Engineer: What surface of the target does this antibody Fv cover?

Analyst: A patch made mostly of strands and loops on a HypC/HybG/HupF family hydrogenase formation chaperone from Pseudomonadota. Every structure and effect described here is a prediction from a structural model, plausible but unconfirmed by experiment.

Engineer: The target sequence is: MCLGVPMRITEIEGFNARCEARGIERKASLFLLQHENLQVGDMVMIHVGHAIQKMTEEEAQTAWDLYDEMFEAEAAEREAAAQAGDHVGAGHARDRAKG

The starting Fv, numbered sequentially along each chain, is: VH: QVELVQSGAEVKKPGESLKISCKGSGYDTDDLLIGWVRQAPGKGLEWMGIILVYKSVKRYSPSFQGQVTISADKSISTAYLQWSSLKASDTAMYYCARLELREDSPFFAYWGQGTLVTVSS VL: DIALTQPASVSGSPGQSITISCTGTSSNIGGKDGVSWYQQHPGKAPKLMIYEDSKRPSGVSNRFSGSKSGNTASLTISGLQAEDEADYYCSSIDEIIPEFVFGGGTKLTVL

The two are predicted to dock like this:
């Protein structure tokens, strides 16, 4: 897993947060970013349960646009493989989430 | 099984630079979170900082901010602790430890064997 | 500096039970983050004995148990054995500073 996931902080308790993107809710640690004075409503990049970067709304939307392109490409490959009788390869398809 | 192997003991003079290492092996994952802990001779444990090796995202203890540099090389699953100019008061055992993140809090799950750094004239 | 208070030493005889206390504040021990305990034999690295207040990692004897009440955590060792002789450290996160904090350590002697 090489890419982080942009998510919005919906609740903060100590250095722990609940974060949301596109209908998916996850818990994450804010410990690495305590110097950023994160607030509820802020966007963060989440990697393996850690907030690793504070993001602007624009940055988060750009990252999600890239993910959407990758998801569409994987779906096209899966459809082509199904028509050819090939096995569908494993890929990192992520659920789309609200920006 | 994750294992942490640290570089060997160092004997240095004040003013010299030093970089010590902590290599993770076993299960290489993108969630390798390494903390550095100091233990001065006959003293307790002190947290120095942590680094998420794969992303090189780091945080220092306020007590050690500006005193040391923490870095990583993700290609070899290795974290580093570095001094630009050692002081006699830097004489200590330095441990790296892998932190496990759980819902309640991280804890120091696995520890390296330690690197003894001796700084004397 | 925030420090967790532990007794400097405790002792017990083989077969007895002993308890090591670790006292902090509502921002660390008394907070939501779990307390962990570490055993350190002379010249060796610390070893995790208890995490999340009371959980034992695989390979740690059930003679070791942890608990927490208010701002005080406790490590209890039942059926003391000679190999239990070591230094013991508690640890917590302080949510205000924030940082990992360790107790000063407790030397356990088995007589």
């Amino acid at each position: 897993m090489c890419l982080g996931v942009p998510m919005r902080i919906t609740e903060i308790e100590g250095f722990n947060a609940r974060c949301e993107a596109r209908g998916i809710e996850r818990k994450a640690s804010l410990f690495l970013l305590q110097h950023e004075n994160l607030q509820v409503g802020d966007m963060v990049m989440i990697h393996v349960g850690h907030a690793i970067q504070k993001m602007t709304e624009e940055e988060a939307q750009t990252a999600w646009d890239l993910y959407d392109e990758m998801f569409e490409a994987e779906a096209a490959e899966r459809e082509a493989a199904a028509q050819a009788g090939d096995h569908v390869g494993a890929g990192h398809a992520r659920d789309r989430a609200k920006g | 099984q994750v294992e942490l192997v640290q570089s060997g003991a160092e004997v240095k003079k004040p003013g010299e630079s030093l970089k010590i290492s902590c290599k993770g092996s076993g299960y290489d994952t993108d969630d390798l979170l390494i903390g550095w802990v100091r233990q001065a001779p006959g003293k307790g444990l002190e947290w120095m900082g942590i680094i998420l090796v794969y992303k090189s995202v780091k945080r220092y203890s306020p007590s050690f901010q500006g005193q040391v540099t923490i870095s990583a090389d993700k290609s070899i699953s290795t974290a580093y602790l570095q001094w630009s100019s050692l002081k006699a008061s830097d004489t200590a055992m330095y441990y790296c430890a892998r932190l496990e993140l759980r819902e309640d809090s991280p804890f120091f799950a696995y520890w390296g064997q330690g690197t003894l750094v001796t700084v004397s004239s | 500096d925030i420090a967790l208070t532990q007794p400097a030493s405790v002792s017990g005889s083989p077969g007895q039970s002993i308890t090591i206390s670790c006292t902090g504040t509502s921002s660390n021990i008394g907070g939501k983050d779990g307390v962990s305990w570490y055993q350190q034999h002379p010249g060796k690295a610390p070893k995790l004995m208890i995490y999340e207040d009371s959980k034992r990692p695989s390979g740690v004897s059930n003679r070791f148990s942890g608990s927490k009440s208010g701002n005080t955590a406790s490590l209890t060792i039942s059926g003391l054995q000679a190999e239990d002789e070591a230094d013991y450290y508690c640890s917590s996160i302080d949510e205000i500073i924030p940082e990992f904090v360790f107790g000063g350590g407790t030397k356990l002697t088995v007589l």

What does heavy-chain K55->N do in CDR-H2?

Analyst: It comes out level in the prediction. Lysine hydrogen-bonds to the backbone of target C2 and lies against target H47 and I52. Asparagine keeps only I52, now bonding to its backbone, and contacts appear elsewhere. The exchange seems even, and K55 stays.

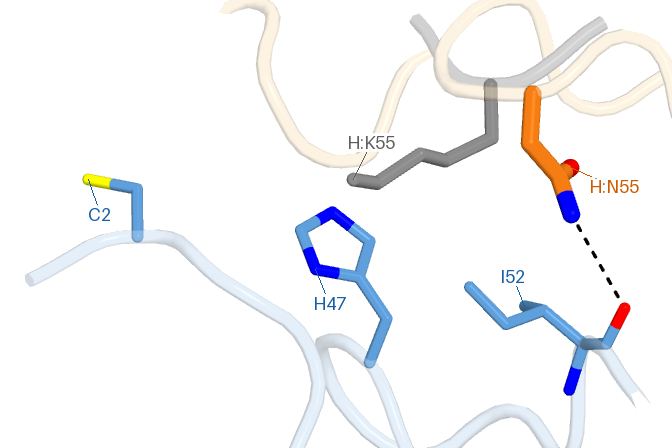
Heavy-chain K55->N, with the old side chain gray, the new one orange, and target C2, H47 and I52 blue. Each close-up shows one of several predicted models, with close polar atoms joined by dashes; the text counts only contacts that most of the models share.

Engineer: And heavy-chain L101->I in CDR-H3?

Analyst: That is predicted to diminish binding. Leucine rests against target H50, but the variant cannot be placed reliably, so a poor fit for isoleucine's branch near the backbone is only a guess.

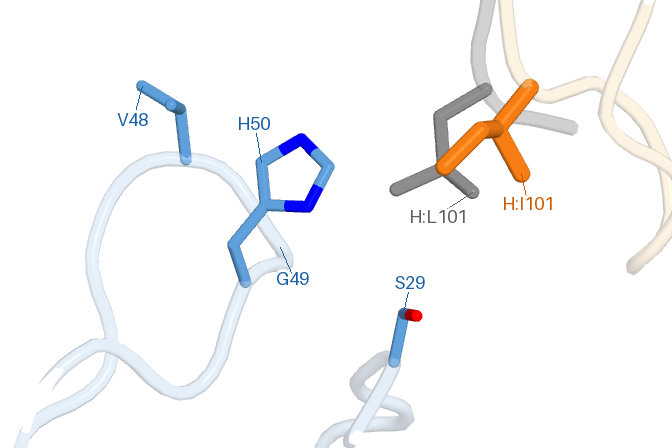
Heavy-chain L101->I laid onto the earlier design's pose, with target S29, V48, G49 and H50.

Engineer: What about heavy-chain V57->T in CDR-H2?

Analyst: It comes out behind in the prediction. Valine sits against target L32 and I52. Threonine replaces a methyl with a hydroxyl, which probably suits those hydrophobic neighbours less, though the variant's placement is uncertain.

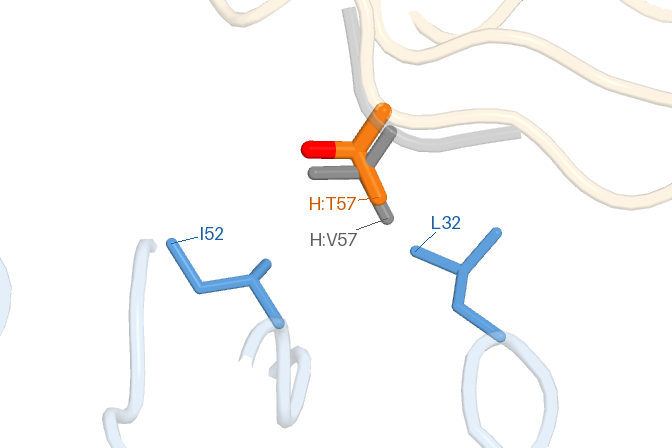
Heavy-chain V57->T overlaid on the earlier design's pose, with target L32 and I52.

Engineer: Heavy-chain Y54->L, in the same loop?

Analyst: Predicted binding is about unchanged. Tyrosine leans on target C2, whereas leucine only grazes target H47. New contacts elsewhere with target G14 and N16 may compensate. Y54 stays.

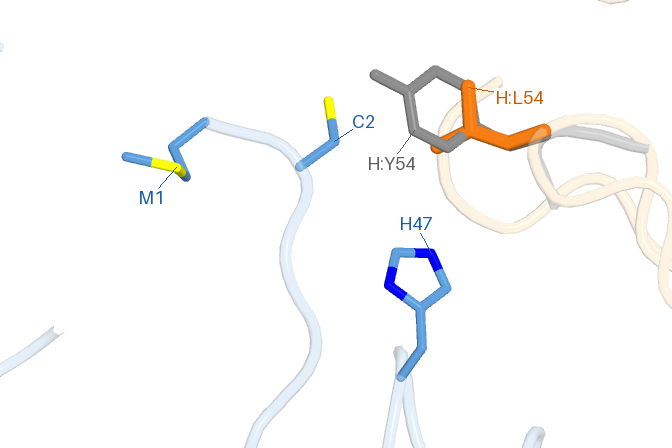
Heavy-chain Y54->L near target M1, C2 and H47.

Engineer: How does light-chain P98->S fare in CDR-L3?

Analyst: It comes out ahead in the prediction and becomes the working design. Both residues contact target Q34, on a helix, but serine adds a hydrogen bond to it. Giving that glutamine a polar partner is the likely benefit.

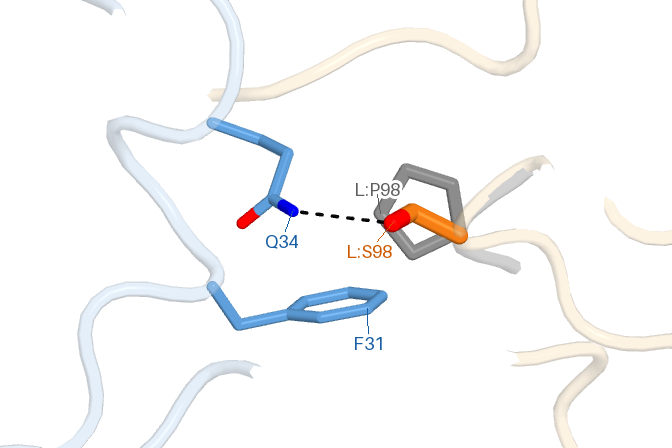
Light-chain P98->S with target F31 and Q34.

Engineer: And heavy-chain L101->Q?

Analyst: This variant falls behind in the prediction. In the working design leucine meets target F31, while glutamine instead hydrogen-bonds to target N16. The bond apparently does not repay the lost hydrophobic contact.

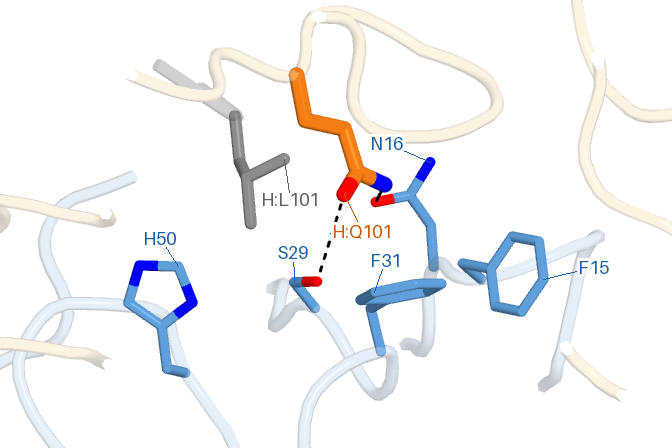
Heavy-chain L101->Q among target F15, N16, S29, F31 and H50.

Engineer: What happens with heavy-chain L33->N in CDR-H1?

Analyst: It is predicted to diminish binding sharply. Leucine only brushes target L32 and H50, and the variant has no dependable placement, so the contacts do not explain so large a loss.

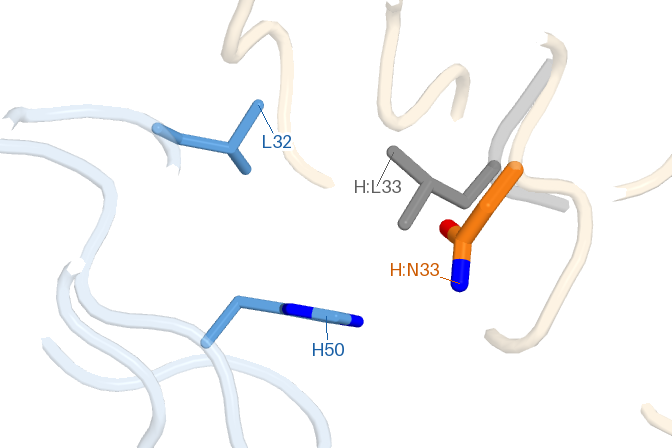
Heavy-chain L33->N laid onto the earlier design's pose, with target L32 and H50.

Engineer: What about heavy-chain K55->D?

Analyst: The substitution is predicted to boost binding and joins light-chain S98 in the working design. Aspartate keeps lysine's contacts with target H47 and I52 and adds a hydrogen bond to H47. Heavy-chain L52 also reaches target V48. A short carboxylate seems well matched to the histidine, which can donate a hydrogen bond.

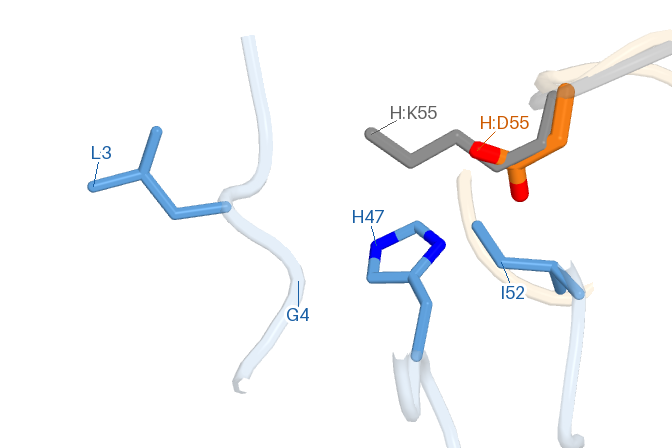
Heavy-chain K55->D with target L3, G4, H47 and I52.

Engineer: And heavy-chain L101->Y?

Analyst: The prediction hardly moves, so leucine stays. Tyrosine preserves leucine's current contact with target H50 and adds target S29. There seems to be room for a ring, but no clear reward.

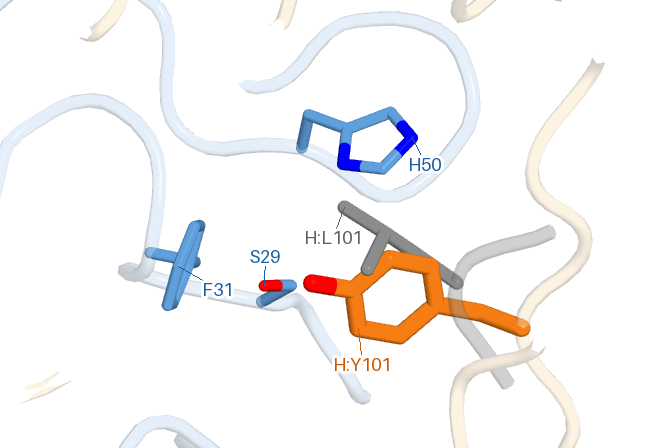
Heavy-chain L101->Y beside target S29, F31 and H50.

Engineer: Heavy-chain D55->G?

Analyst: It comes out far behind in the prediction. Glycine loses the bond to target H47 and the contact with target I52, and only skims the histidine. Heavy-chain R59 also leaves target L32. Added loop flexibility may compound the loss of the side chain.

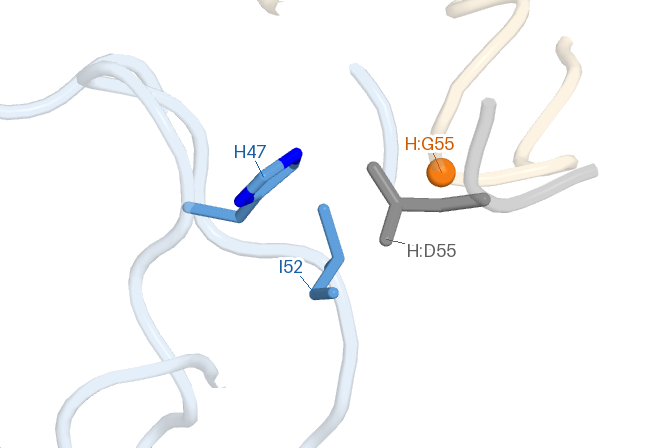
Heavy-chain D55->G with target H47 and I52.

Engineer: How about heavy-chain V57->M?

Analyst: It is predicted to diminish binding. Methionine still meets target L32 and I52, but heavy-chain R59 loses target L32, and heavy-chain E103 loses its salt bridge to target K27. The longer side chain may shift the surrounding interface.

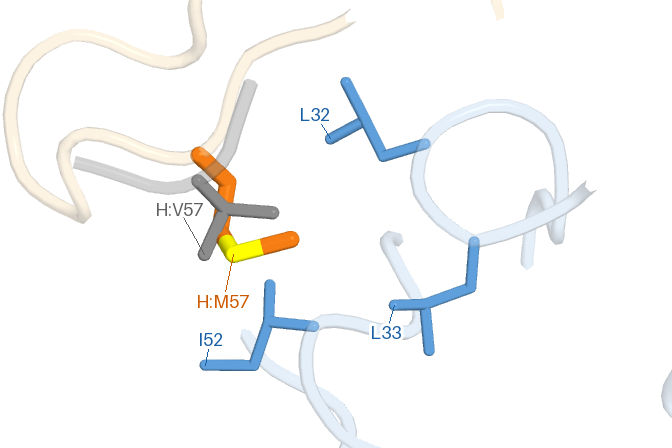
Heavy-chain V57->M near target L32, L33 and I52.

Engineer: And heavy-chain V57->F?

Analyst: That lands far behind in the prediction. The ring may be too bulky for valine's place against target L32 and I52, although no trustworthy arrangement emerges to confirm it.

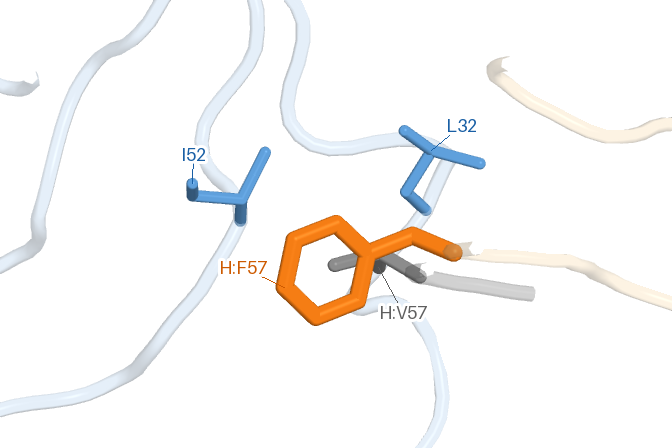
Heavy-chain V57->F with target L32 and I52.

Engineer: What does heavy-chain V57->T do in the current working design?

Analyst: Here it is predicted to diminish binding greatly. Threonine retains target L32 and I52, while heavy-chain L52 loses its hold on target L32. Since threonine nearly matches valine in shape, polarity is the likely cost.

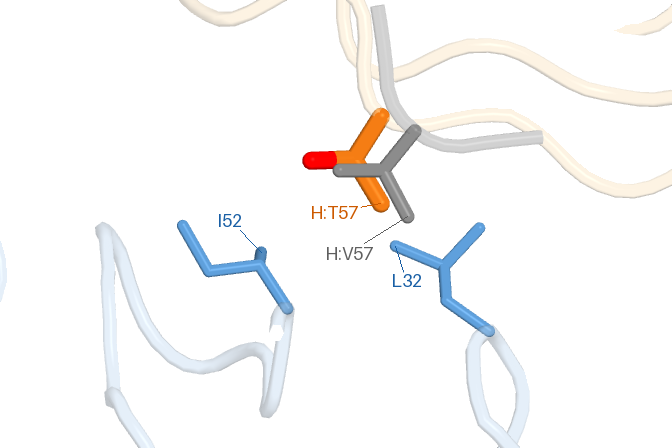
Heavy-chain V57->T beside target L32 and I52.

Engineer: Heavy-chain D55->Y?

Analyst: The prediction puts it behind. Tyrosine also hydrogen-bonds to target H47 and touches target I52, but heavy-chain L52 parts from target V48. The bond alone seems insufficient, so aspartate's size or charge may matter too.

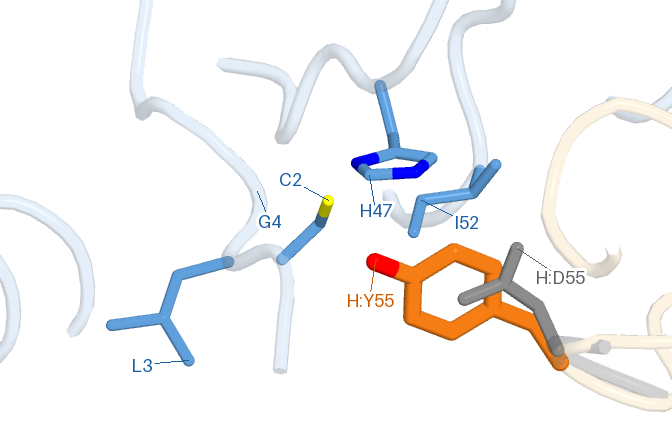
Heavy-chain D55->Y among target C2, L3, G4, H47 and I52.

Engineer: And heavy-chain K58->I in CDR-H2?

Analyst: It comes out about even in the prediction and is not kept. Lysine scarcely reaches target L32 and isoleucine makes no lasting contact, so little seems at stake.

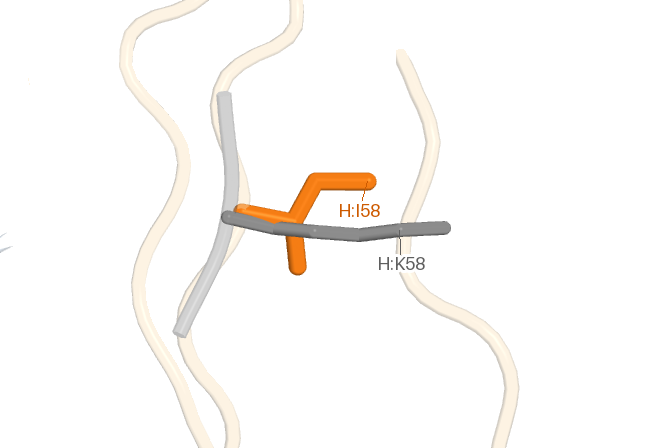
Heavy-chain K58->I, with no target residue close enough to draw.

Engineer: What about heavy-chain R102->N in CDR-H3?

Analyst: Predicted binding stays much the same, and arginine remains. Neither residue engages the target consistently, and a new contact between heavy-chain L101 and target S29 brings no evident gain.

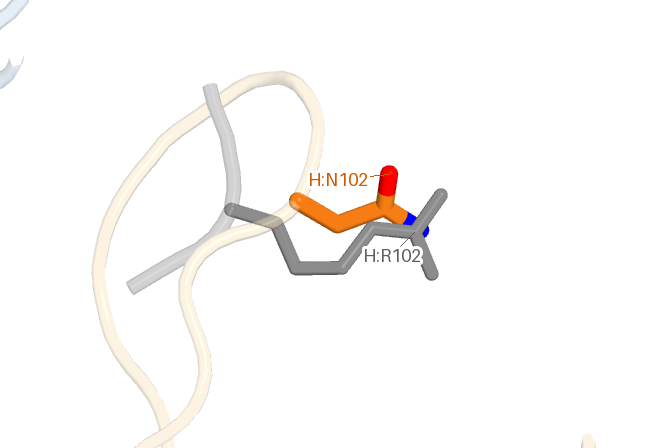
Heavy-chain R102->N, with no target residue near enough to show.

Engineer: Heavy-chain R59->V, in CDR-H2?

Analyst: It ties in the prediction, so R59 stays. Valine keeps the contacts with target F31 and L32 but gives up target Q34 and the hydrogen bond to the F31 backbone. The nonpolar contact may be what counts, though gains and losses elsewhere blur that reading.

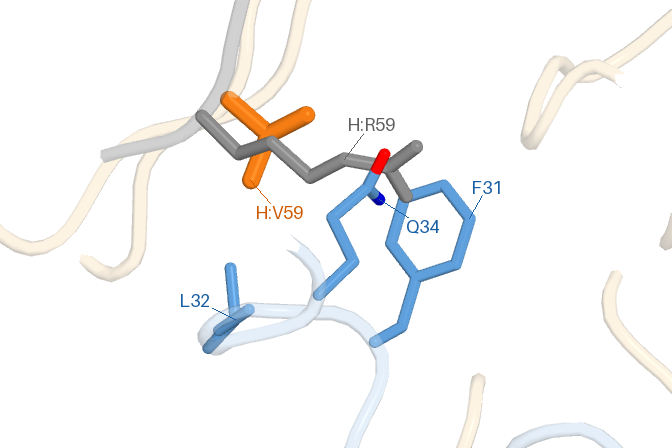
Heavy-chain R59->V with target F31, L32 and Q34.

Engineer: And heavy-chain P106->L in CDR-H3?

Analyst: It is predicted to boost binding and is kept. Proline has no stable contact, whereas leucine nestles against target F15 and F31, probably burying more of their aromatic surface. Heavy-chain D104 also gains a backbone hydrogen bond to target N16, and heavy-chain L101 reaches target S29, while heavy-chain E103 loses its salt bridge to target K27.

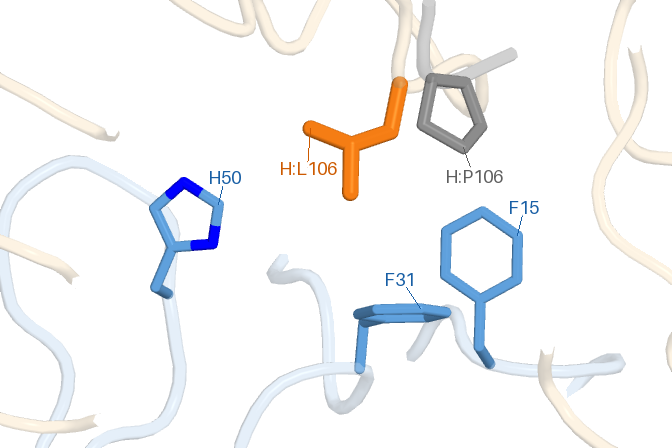
Heavy-chain P106->L with target F15, F31 and H50.

Engineer: Which design is best overall?

Analyst: The one carrying light-chain P98->S + heavy-chain K55->D + heavy-chain P106->L. It comes out far ahead of the start in the prediction, with a confidently modelled interface. Its sequence is: VH: QVELVQSGAEVKKPGESLKISCKGSGYDTDDLLIGWVRQAPGKGLEWMGIILVYDSVKRYSPSFQGQVTISADKSISTAYLQWSSLKASDTAMYYCARLELREDSLFFAYWGQGTLVTVSS VL: DIALTQPASVSGSPGQSITISCTGTSSNIGGKDGVSWYQQHPGKAPKLMIYEDSKRPSGVSNRFSGSKSGNTASLTISGLQAEDEADYYCSSIDEIISEFVFGGGTKLTVL

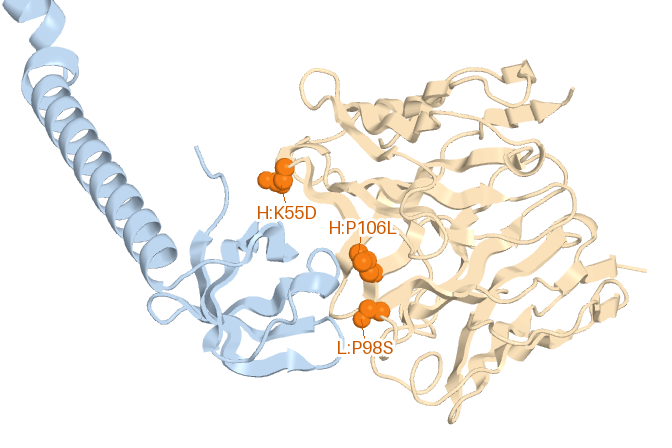
The final complex, with the target pale blue, the binder pale orange and the side chains that differ from the start as orange spheres.

Engineer: So what does this target want from a binder?

Analyst: The predictions favor hydrophobic cover over target F15, F31, L32 and I52. Heavy-chain W47, I50 and L106 and light-chain I93 and F100 gather around F31, with L106 and I93 also covering F15. Heavy-chain L52 and V57 cover target L32, and position 57 seems to need a small nonpolar side chain such as valine.

Around that core, they favor short polar partners: aspartate at heavy-chain 55 for target H47, and serine at light-chain 98 beside target Q34, although serine's hydrogen bond is absent from the final model. Salt bridges join light-chain K32 to target E13 and heavy-chain D104 to target K27, but no variant tests them directly.

On the heavy chain, positions 54, 58, 59 and 102 each tolerate the one substitution tried, and 101 accepts leucine or tyrosine. The predictions argue against bulk or polarity at 57, glycine or tyrosine in place of D55, isoleucine or glutamine at 101, and asparagine in place of L33.